The binder covered a patch of bacterial guanine deaminase built around a hydrophobic stretch of beta strand. At one end lay a loop carrying an aspartate, at the other an arginine and a lysine, and along the sides were neighbouring helices and the N-terminal methionine.

Target sequence: MNFMDEAISESAKNLETGHGGPFGTVVVKDGVIVGRGHNEVLKNNDPTCHGEIQAIRDACRNLGTYDLSGCELYTSAEPCPMCLSAIIWANIKTVYYGNSAKDAAAIGFRDDFIYDFIKRGCADEDTLALRQMGREEAIKIFEQYKEKNMTIY

The starting design was a minibinder of 64 residues: SPLRETPAERAEVYRQLRVVKGRIKRLWRELEAARGAGDDARAERTQRELQAAFFEQFRLRDML

Folding the sequences together gives this model.
């Protein structure tokens, strides 16, 4: 089984549908594709509906867990920072990608400004103004969660 | 859901999805059993069947 070919096949679906950019992903467990997805940003009016996010959600749904430890992810293009974070949160340790971030930028899908923002300490207010407020009340919920010994994940 | 399917056609797809999901659960258990027993031939056969069942599930979801 060529898992990258399956991720590429997912990406190609959007050439017919127009549901989103040409990005596709599969999640593999024990040599079996257990989740798949392609970009549906335009279909769903949801900027988070990248192929990687969709495939992770599908795999978690199919396996009945939030923890994809031991899985591998194959994606048609190098993941953006949002998708890298989602992959890390899913406990996926290995990602194989096809097209580079430069290849995606060449057709108009850039993510370099997001990396720049993070690298500079998330301080560039022209990109995003991060402001703290309400900590005195917000922290009380964290304290109650800890006191109740609720799940950490 | 896709606008191309009637309510009856969508209902049939959902019924088929329930069947294939049950088959996937059984095949996962069989794969674990085959590997635990060291039965490589059964494990390989079961893995192929499991992959086919996942592809059928993907196909059915694409119809919605």

All structures and binding outcomes here were computational estimates, and none was measured.

The binder's second helix made most of the contacts. Its Q47, L50, Q51, F54, F55 and F58 followed the target strand from V32 to R36, while its Q57, R61 and D62 met polar and charged groups nearby. From the first helix, W28 reached target K29, V34 and L63. Each round was built on and compared with the current lead, the best design up to that point.

Round 1 replaced F with I at position 54, where the ring had rested against target V32, V34 and N62. Affinity was expected to stay about the same, so the starting design remained the current lead. The isoleucine only grazed target V32 and I33, which suggested that a smaller hydrophobic side chain could serve without reproducing all of the ring's packing.

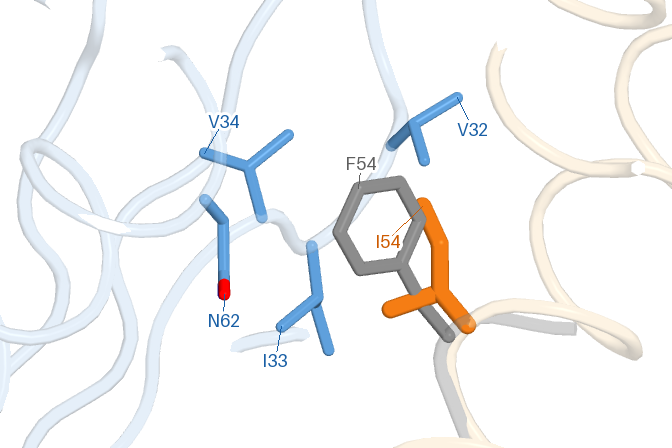
F to I at binder position 54, with the old side chain in gray, the new one in orange, and target V32, I33, V34 and N62 in blue. Only one of the repeated predictions is pictured each time, with dashes for its possible hydrogen bonds; the text counts only contacts that most of the models share.

In round 2, E became R at position 30, a first-helix site with no persistent contact with the target. The predicted affinity hardly moved, and the replacement was not kept. The arginine found no partner either. Binder Q47 gained a hydrogen bond to the backbone of target D30, apparently to little effect.

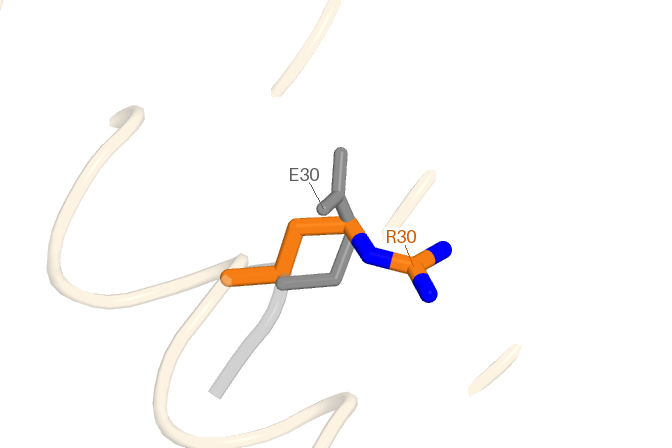
E to R at binder position 30, with no target residue near enough to be shown.

Round 3 changed Q to R at position 47, where the glutamine had leaned on target V32. This was expected to enhance affinity, and the variant became the current lead. The arginine kept that contact, extended its packing to target G31 and hydrogen-bonded to the backbone of D30. A long, positively charged side chain probably suited this acidic loop, lying along its surface while offering hydrogen-bond donors at the tip.

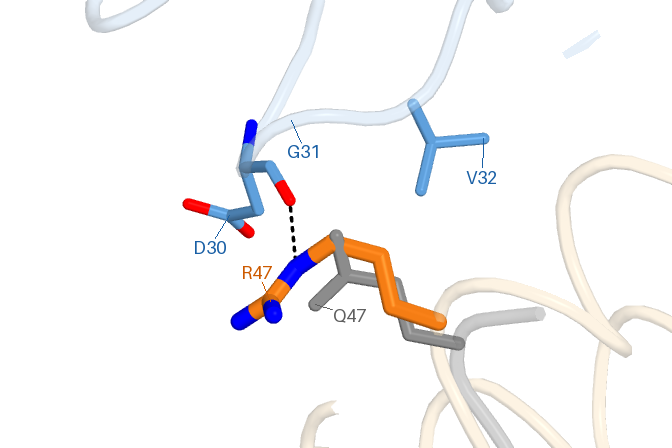
Q to R at binder position 47, beside target D30, G31 and V32.

Round 4 tried F to K at position 54, the site facing target V32, V34 and N62. It was expected to reduce affinity greatly, and the phenylalanine stayed. The variant could not be placed on the target with confidence. Since isoleucine had been tolerated, the likely problem was the cost of burying a charge against the valines.

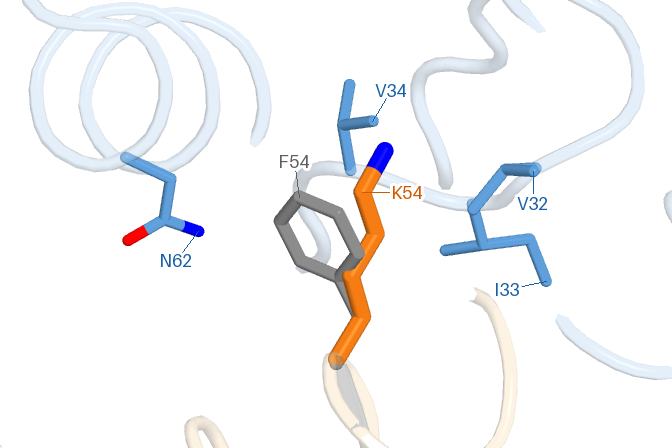
F to K at binder position 54, overlaid on the current lead's pose near target V32, I33, V34 and N62.

The replacement in round 5 was Q to D at position 51. The glutamine had nestled among target M1, V32 and I33 and hydrogen-bonded to the I33 backbone. A large reduction in affinity was predicted, and the current lead stood. Aspartate touched only V32, while binder L50 and F55 lost their contacts with target V32 and M1, respectively. Shorter and lacking an amide donor, it probably could not engage the strand as glutamine had.

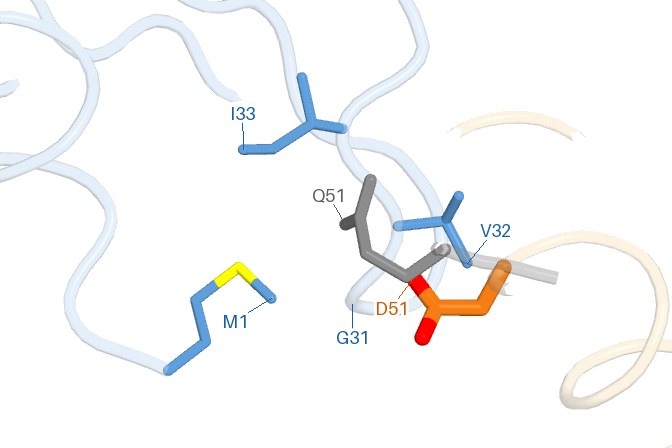
Q to D at binder position 51, with target M1, G31, V32 and I33.

Round 6 changed R to E at position 47, where arginine had bonded to the backbone of target D30 and lain against G31 and V32. This was expected to reduce affinity sharply, so arginine was retained. Glutamate made only glancing contact with D30 and V32. It lost the hydrogen bond, and its charge was presumably unwelcome beside the target's aspartate.

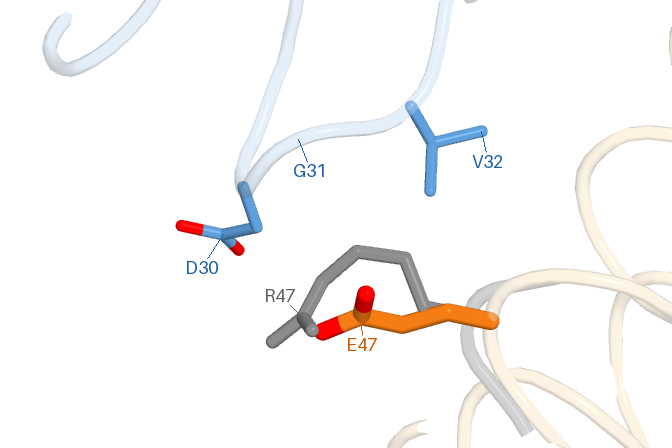
R to E at binder position 47, facing target D30, G31 and V32.

In round 7, T became V at position 46, which had made no lasting contact with the target. No appreciable change in affinity was expected, and the threonine stayed. Valine also remained clear of the target. Adjacent residues in a helix point about 100 degrees apart, which probably explained why this site behaved so differently from position 47.

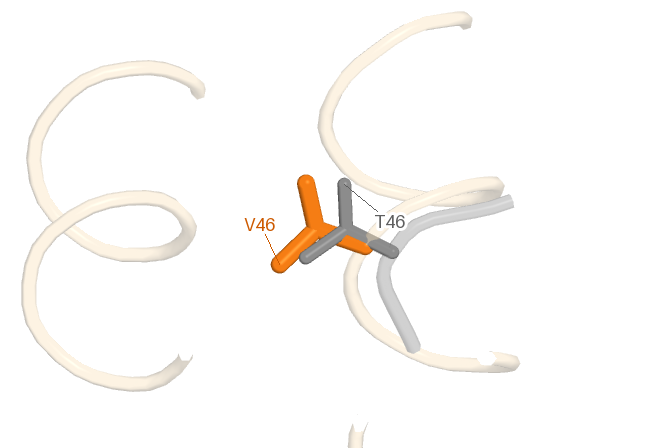
T to V at binder position 46, with no target residue within drawing distance.

Round 8 combined E to N at position 32 with R to Q at position 47. The glutamate had sat near the like charge of target D30, and the arginine had engaged target D30, G31 and V32. Together the replacements were expected to reduce affinity, and neither was kept. Binder N32 had no stable contact, and Q47 touched only V32. Any relief of repulsion seemed too small to offset undoing round 3.

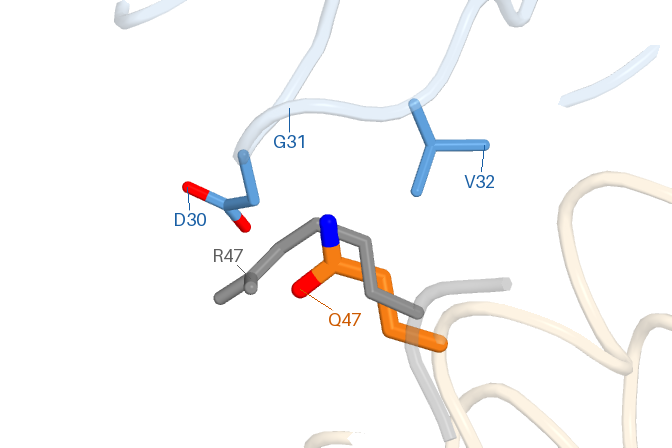
R to Q at binder position 47, near target D30, G31 and V32.

Round 9 made the replacement D to W at position 62, whose carboxylate had formed a salt bridge with target R36. Predicted affinity fell steeply, and the variant was set aside. Despite its size, tryptophan established no consistent contact. The binder had apparently given up a charge pair at this basic end of the site and received no packing in return.

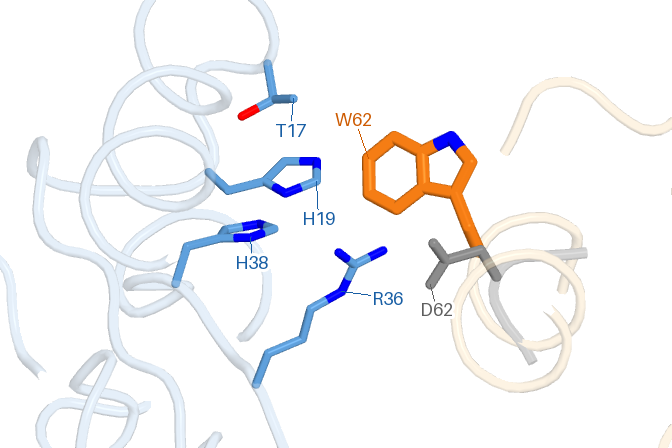
D to W at binder position 62, with target T17, H19, R36 and H38.

Round 10 changed L to K at position 50, where leucine had rested on target V32. The expected result was a large reduction in affinity, so leucine remained. No reliable bound arrangement emerged for the variant. As at position 54, a charged group was probably a poor match for the strand's nonpolar surface.

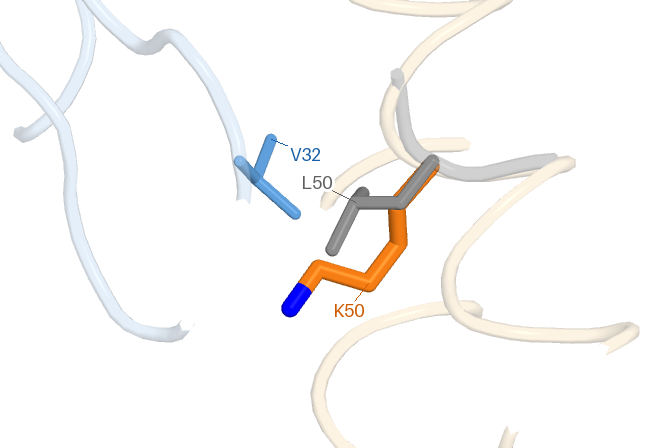
L to K at binder position 50, next to target V32.

In round 11, E became K at position 49, a site without a regular partner on the target. Affinity was expected to be essentially unchanged, and the current lead was retained. The lysine made no steady contact either, and presumably either charge could remain in water here.

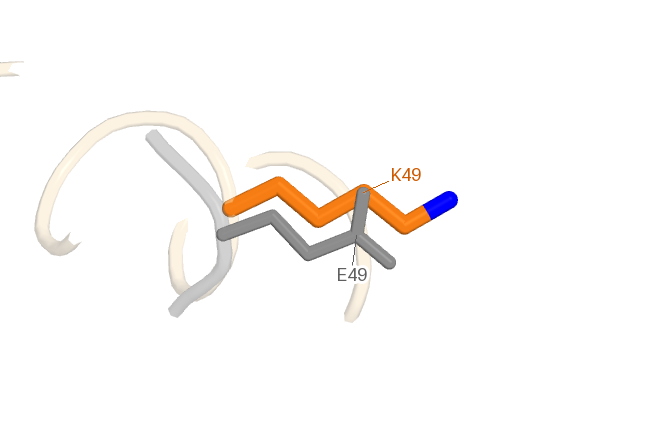
E to K at binder position 49, with no target residue close enough to appear.

Round 12 paired R to I at position 35 with R to N at position 47. Binder R35 had formed a salt bridge with target D30, while R47 had bonded to that residue's backbone and covered G31 and V32. The pair was expected to reduce affinity considerably and was dropped. Isoleucine lost the bridge, and asparagine preserved the hydrogen bond without the packing. Both losses may have mattered, but their shares could not be separated.

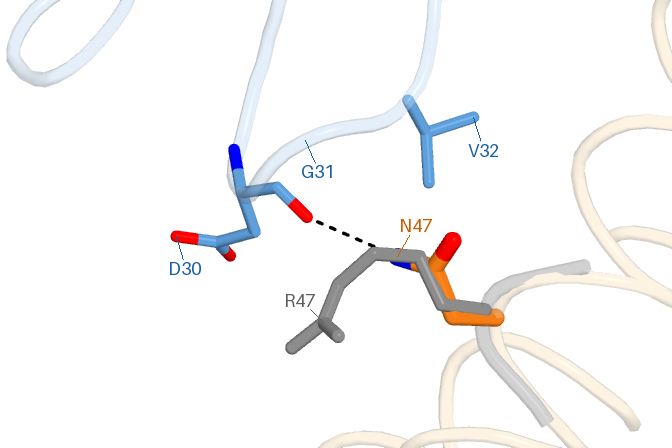
R to N at binder position 47, alongside target D30, G31 and V32.

Round 13 changed R to E at position 61. This arginine had made a salt bridge with target D58 and a hydrogen bond to target N62, and had pressed against the target's own, like-charged R61. The replacement was expected to enhance affinity greatly, and it joined R47 in the current lead. Glutamate formed a salt bridge with target R36, and binder D62 gained one with target K13. An acid seemed to fit this largely basic neighbourhood well enough to outweigh both the lost contacts and its nearness to target D58.

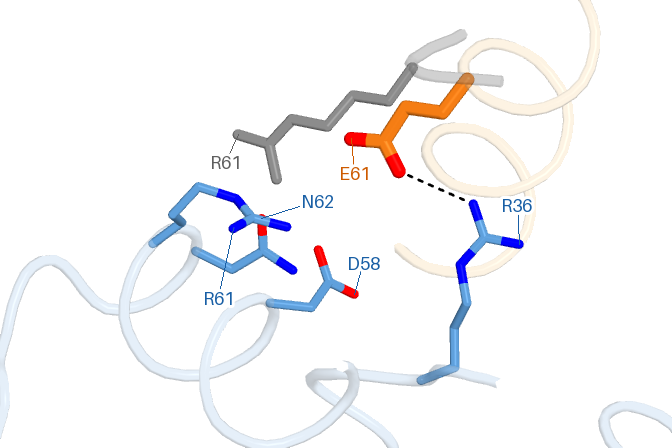
R to E at binder position 61, among target R36, D58, R61 and N62.

Round 14 tested Q to S at position 51, where glutamine had contacted target M1, V32 and I33 and bonded to the strand backbone. A reduction in affinity was expected, and glutamine was kept. Serine touched only V32, probably being too short to reach the I33 backbone. Binder R47 also lost its packing and moved its hydrogen bond from the backbone of target D30 to that of G31.

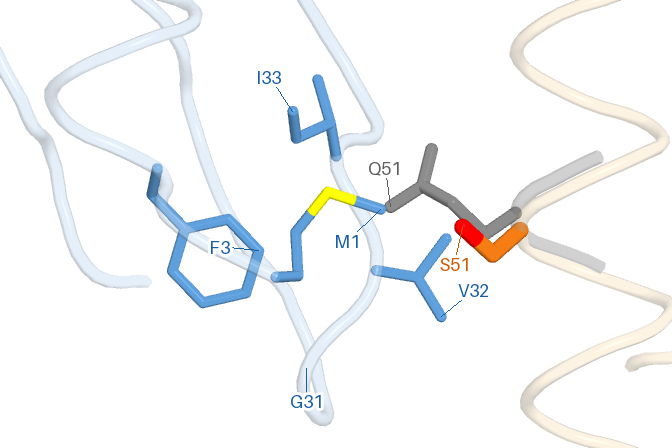
Q to S at binder position 51, with target M1, F3, G31, V32 and I33.

Round 15 took the same glutamine, bonded to the backbone of target I33, and changed Q to M at position 51. This was expected to reduce affinity severely and was not adopted. The prediction gave no trustworthy placement on the target. Methionine is similar to glutamine in length but lacks the amide, so the three replacements here together pointed to a need for both reach and hydrogen bonding.

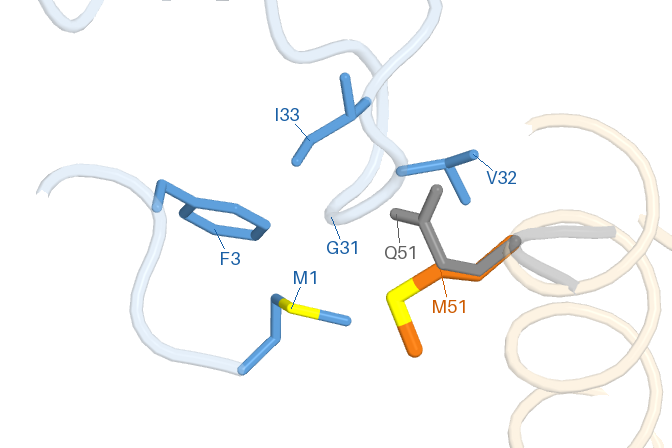
Q to M at binder position 51, overlaid on the current lead's pose near target M1, F3, G31, V32 and I33.

In round 16, L became W at position 50, where leucine had touched only target V32. Affinity was predicted to be much reduced, and the current lead held. The indole spread across target K29, V32, V34 and L63, but binder W28 lost contact with V34 and binder R47 with G31 and V32. The large ring probably gained its contacts by crowding its neighbours out of theirs.

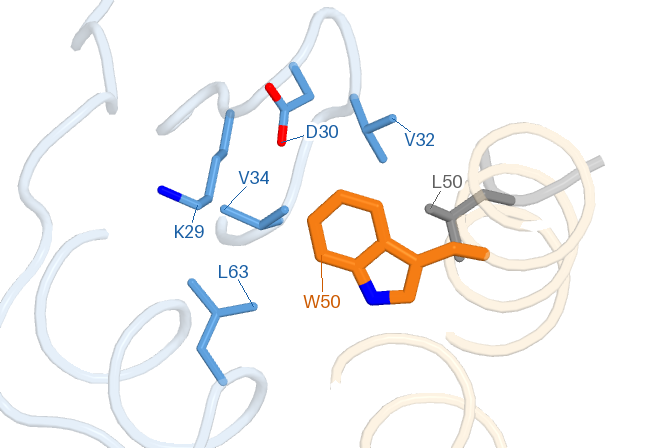
L to W at binder position 50, with target K29, D30, V32, V34 and L63.

Round 17 combined R to E at position 47 with Q to D at position 57. The arginine had engaged target D30, G31 and V32, and the glutamine had hydrogen-bonded to target N62. The combination was expected to reduce affinity strongly, and both replacements were discarded. Binder E47 kept only the V32 contact and D57 merely brushed N62, losses that new contacts elsewhere apparently did not repay. Round 6 suggested that E47 could account for the result, leaving the effect of D57 uncertain.

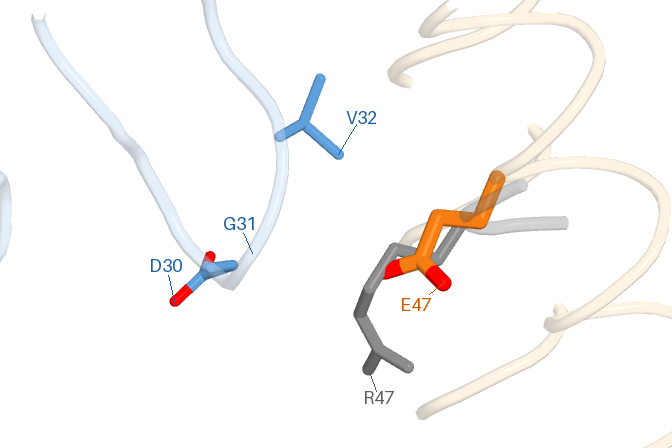
R to E at binder position 47, shown with target D30, G31 and V32.

Round 18 brought together R to K at position 35 and F to Y at position 54. The arginine had paired with target D30, and the phenylalanine had lain over target V32, V34 and N62. These replacements were expected to enhance affinity, and both entered the current lead. Lysine kept the salt bridge and also packed against D30, while tyrosine preserved the ring's contacts. Binder R47 gained its own salt bridge with D30 but left G31. Closer charge pairing at the loop may have helped, although neither replacement was tested alone.

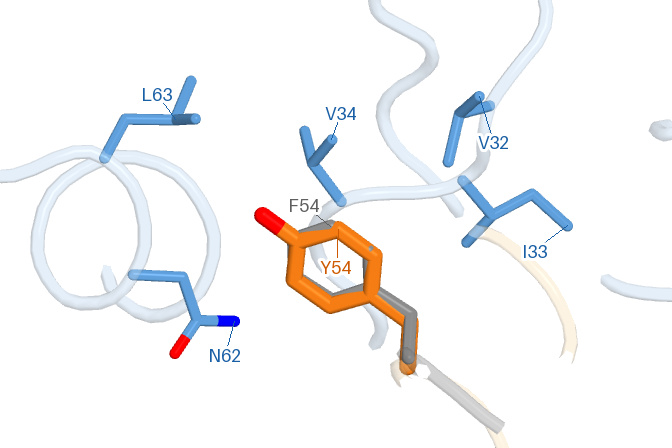
F to Y at binder position 54, with target V32, I33, V34, N62 and L63.

Round 19 changed K to R at position 35 and F to R at position 55. The lysine had paired with target D30, and the phenylalanine had sat against target M1, E6 and I33. A large reduction in affinity was expected, so neither was carried forward. Binder R35 made the same contacts as lysine, though R47 lost its salt bridge with D30. Binder R55 still touched M1 and formed a salt bridge with E6, but no longer reached I33. That bridge may have been a poor substitute for aromatic packing, although position 35 could also have contributed.

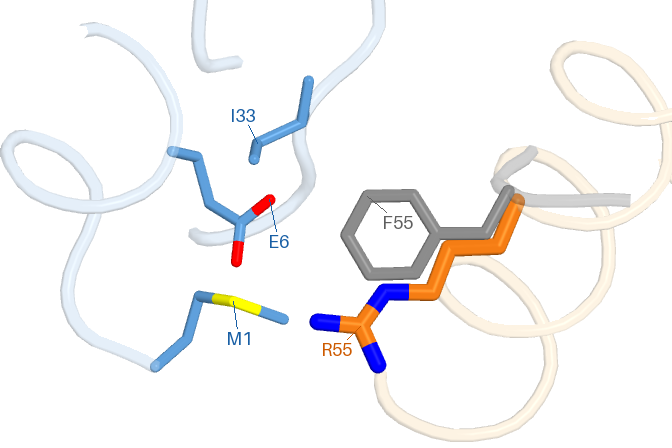
F to R at binder position 55, beside target M1, E6 and I33.

The best design overall came from round 18. It differed from the start by R to K at position 35, Q to R at position 47, F to Y at position 54 and R to E at position 61. Its interface was modelled with confidence, and its affinity was expected to be greatly enhanced over that of the starting design.

Final sequence: SPLRETPAERAEVYRQLRVVKGRIKRLWRELEAAKGAGDDARAERTRRELQAAYFEQFRLEDML

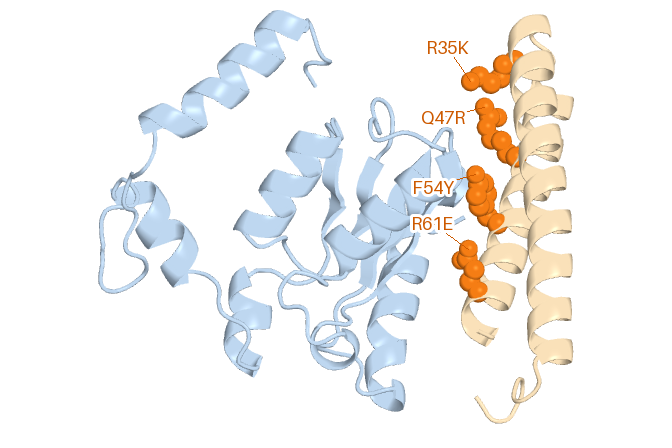
The whole final complex, with the target in pale blue, the binder in pale orange and the side chains that differ from the start as orange spheres.

Overall, the predictions favored a binder with a hydrophobic centre and oppositely charged ends. Over the target strand they favored leucine at binder position 50 and an aromatic or aliphatic side chain at 54, with lysine unwelcome at both and tryptophan apparently too bulky at 50. Glutamine at 51, bonded to the backbone of target I33, outranked every alternative tried. Binder W28, F55 and F58 supplied further packing and Q57 a hydrogen bond, though none was varied alone.

At the loop around target D30, the predictions favored positive charge, with arginine at binder position 47 and, in the company of Y54, lysine at 35. Near target K13 and R36 they favored acids, namely binder E61 and D62. They argued against an acid at 47 or 51 and against trading the aspartate at 62 for a bulky ring, whereas the replacements at binder positions 30, 46 and 49, away from the interface, made little difference.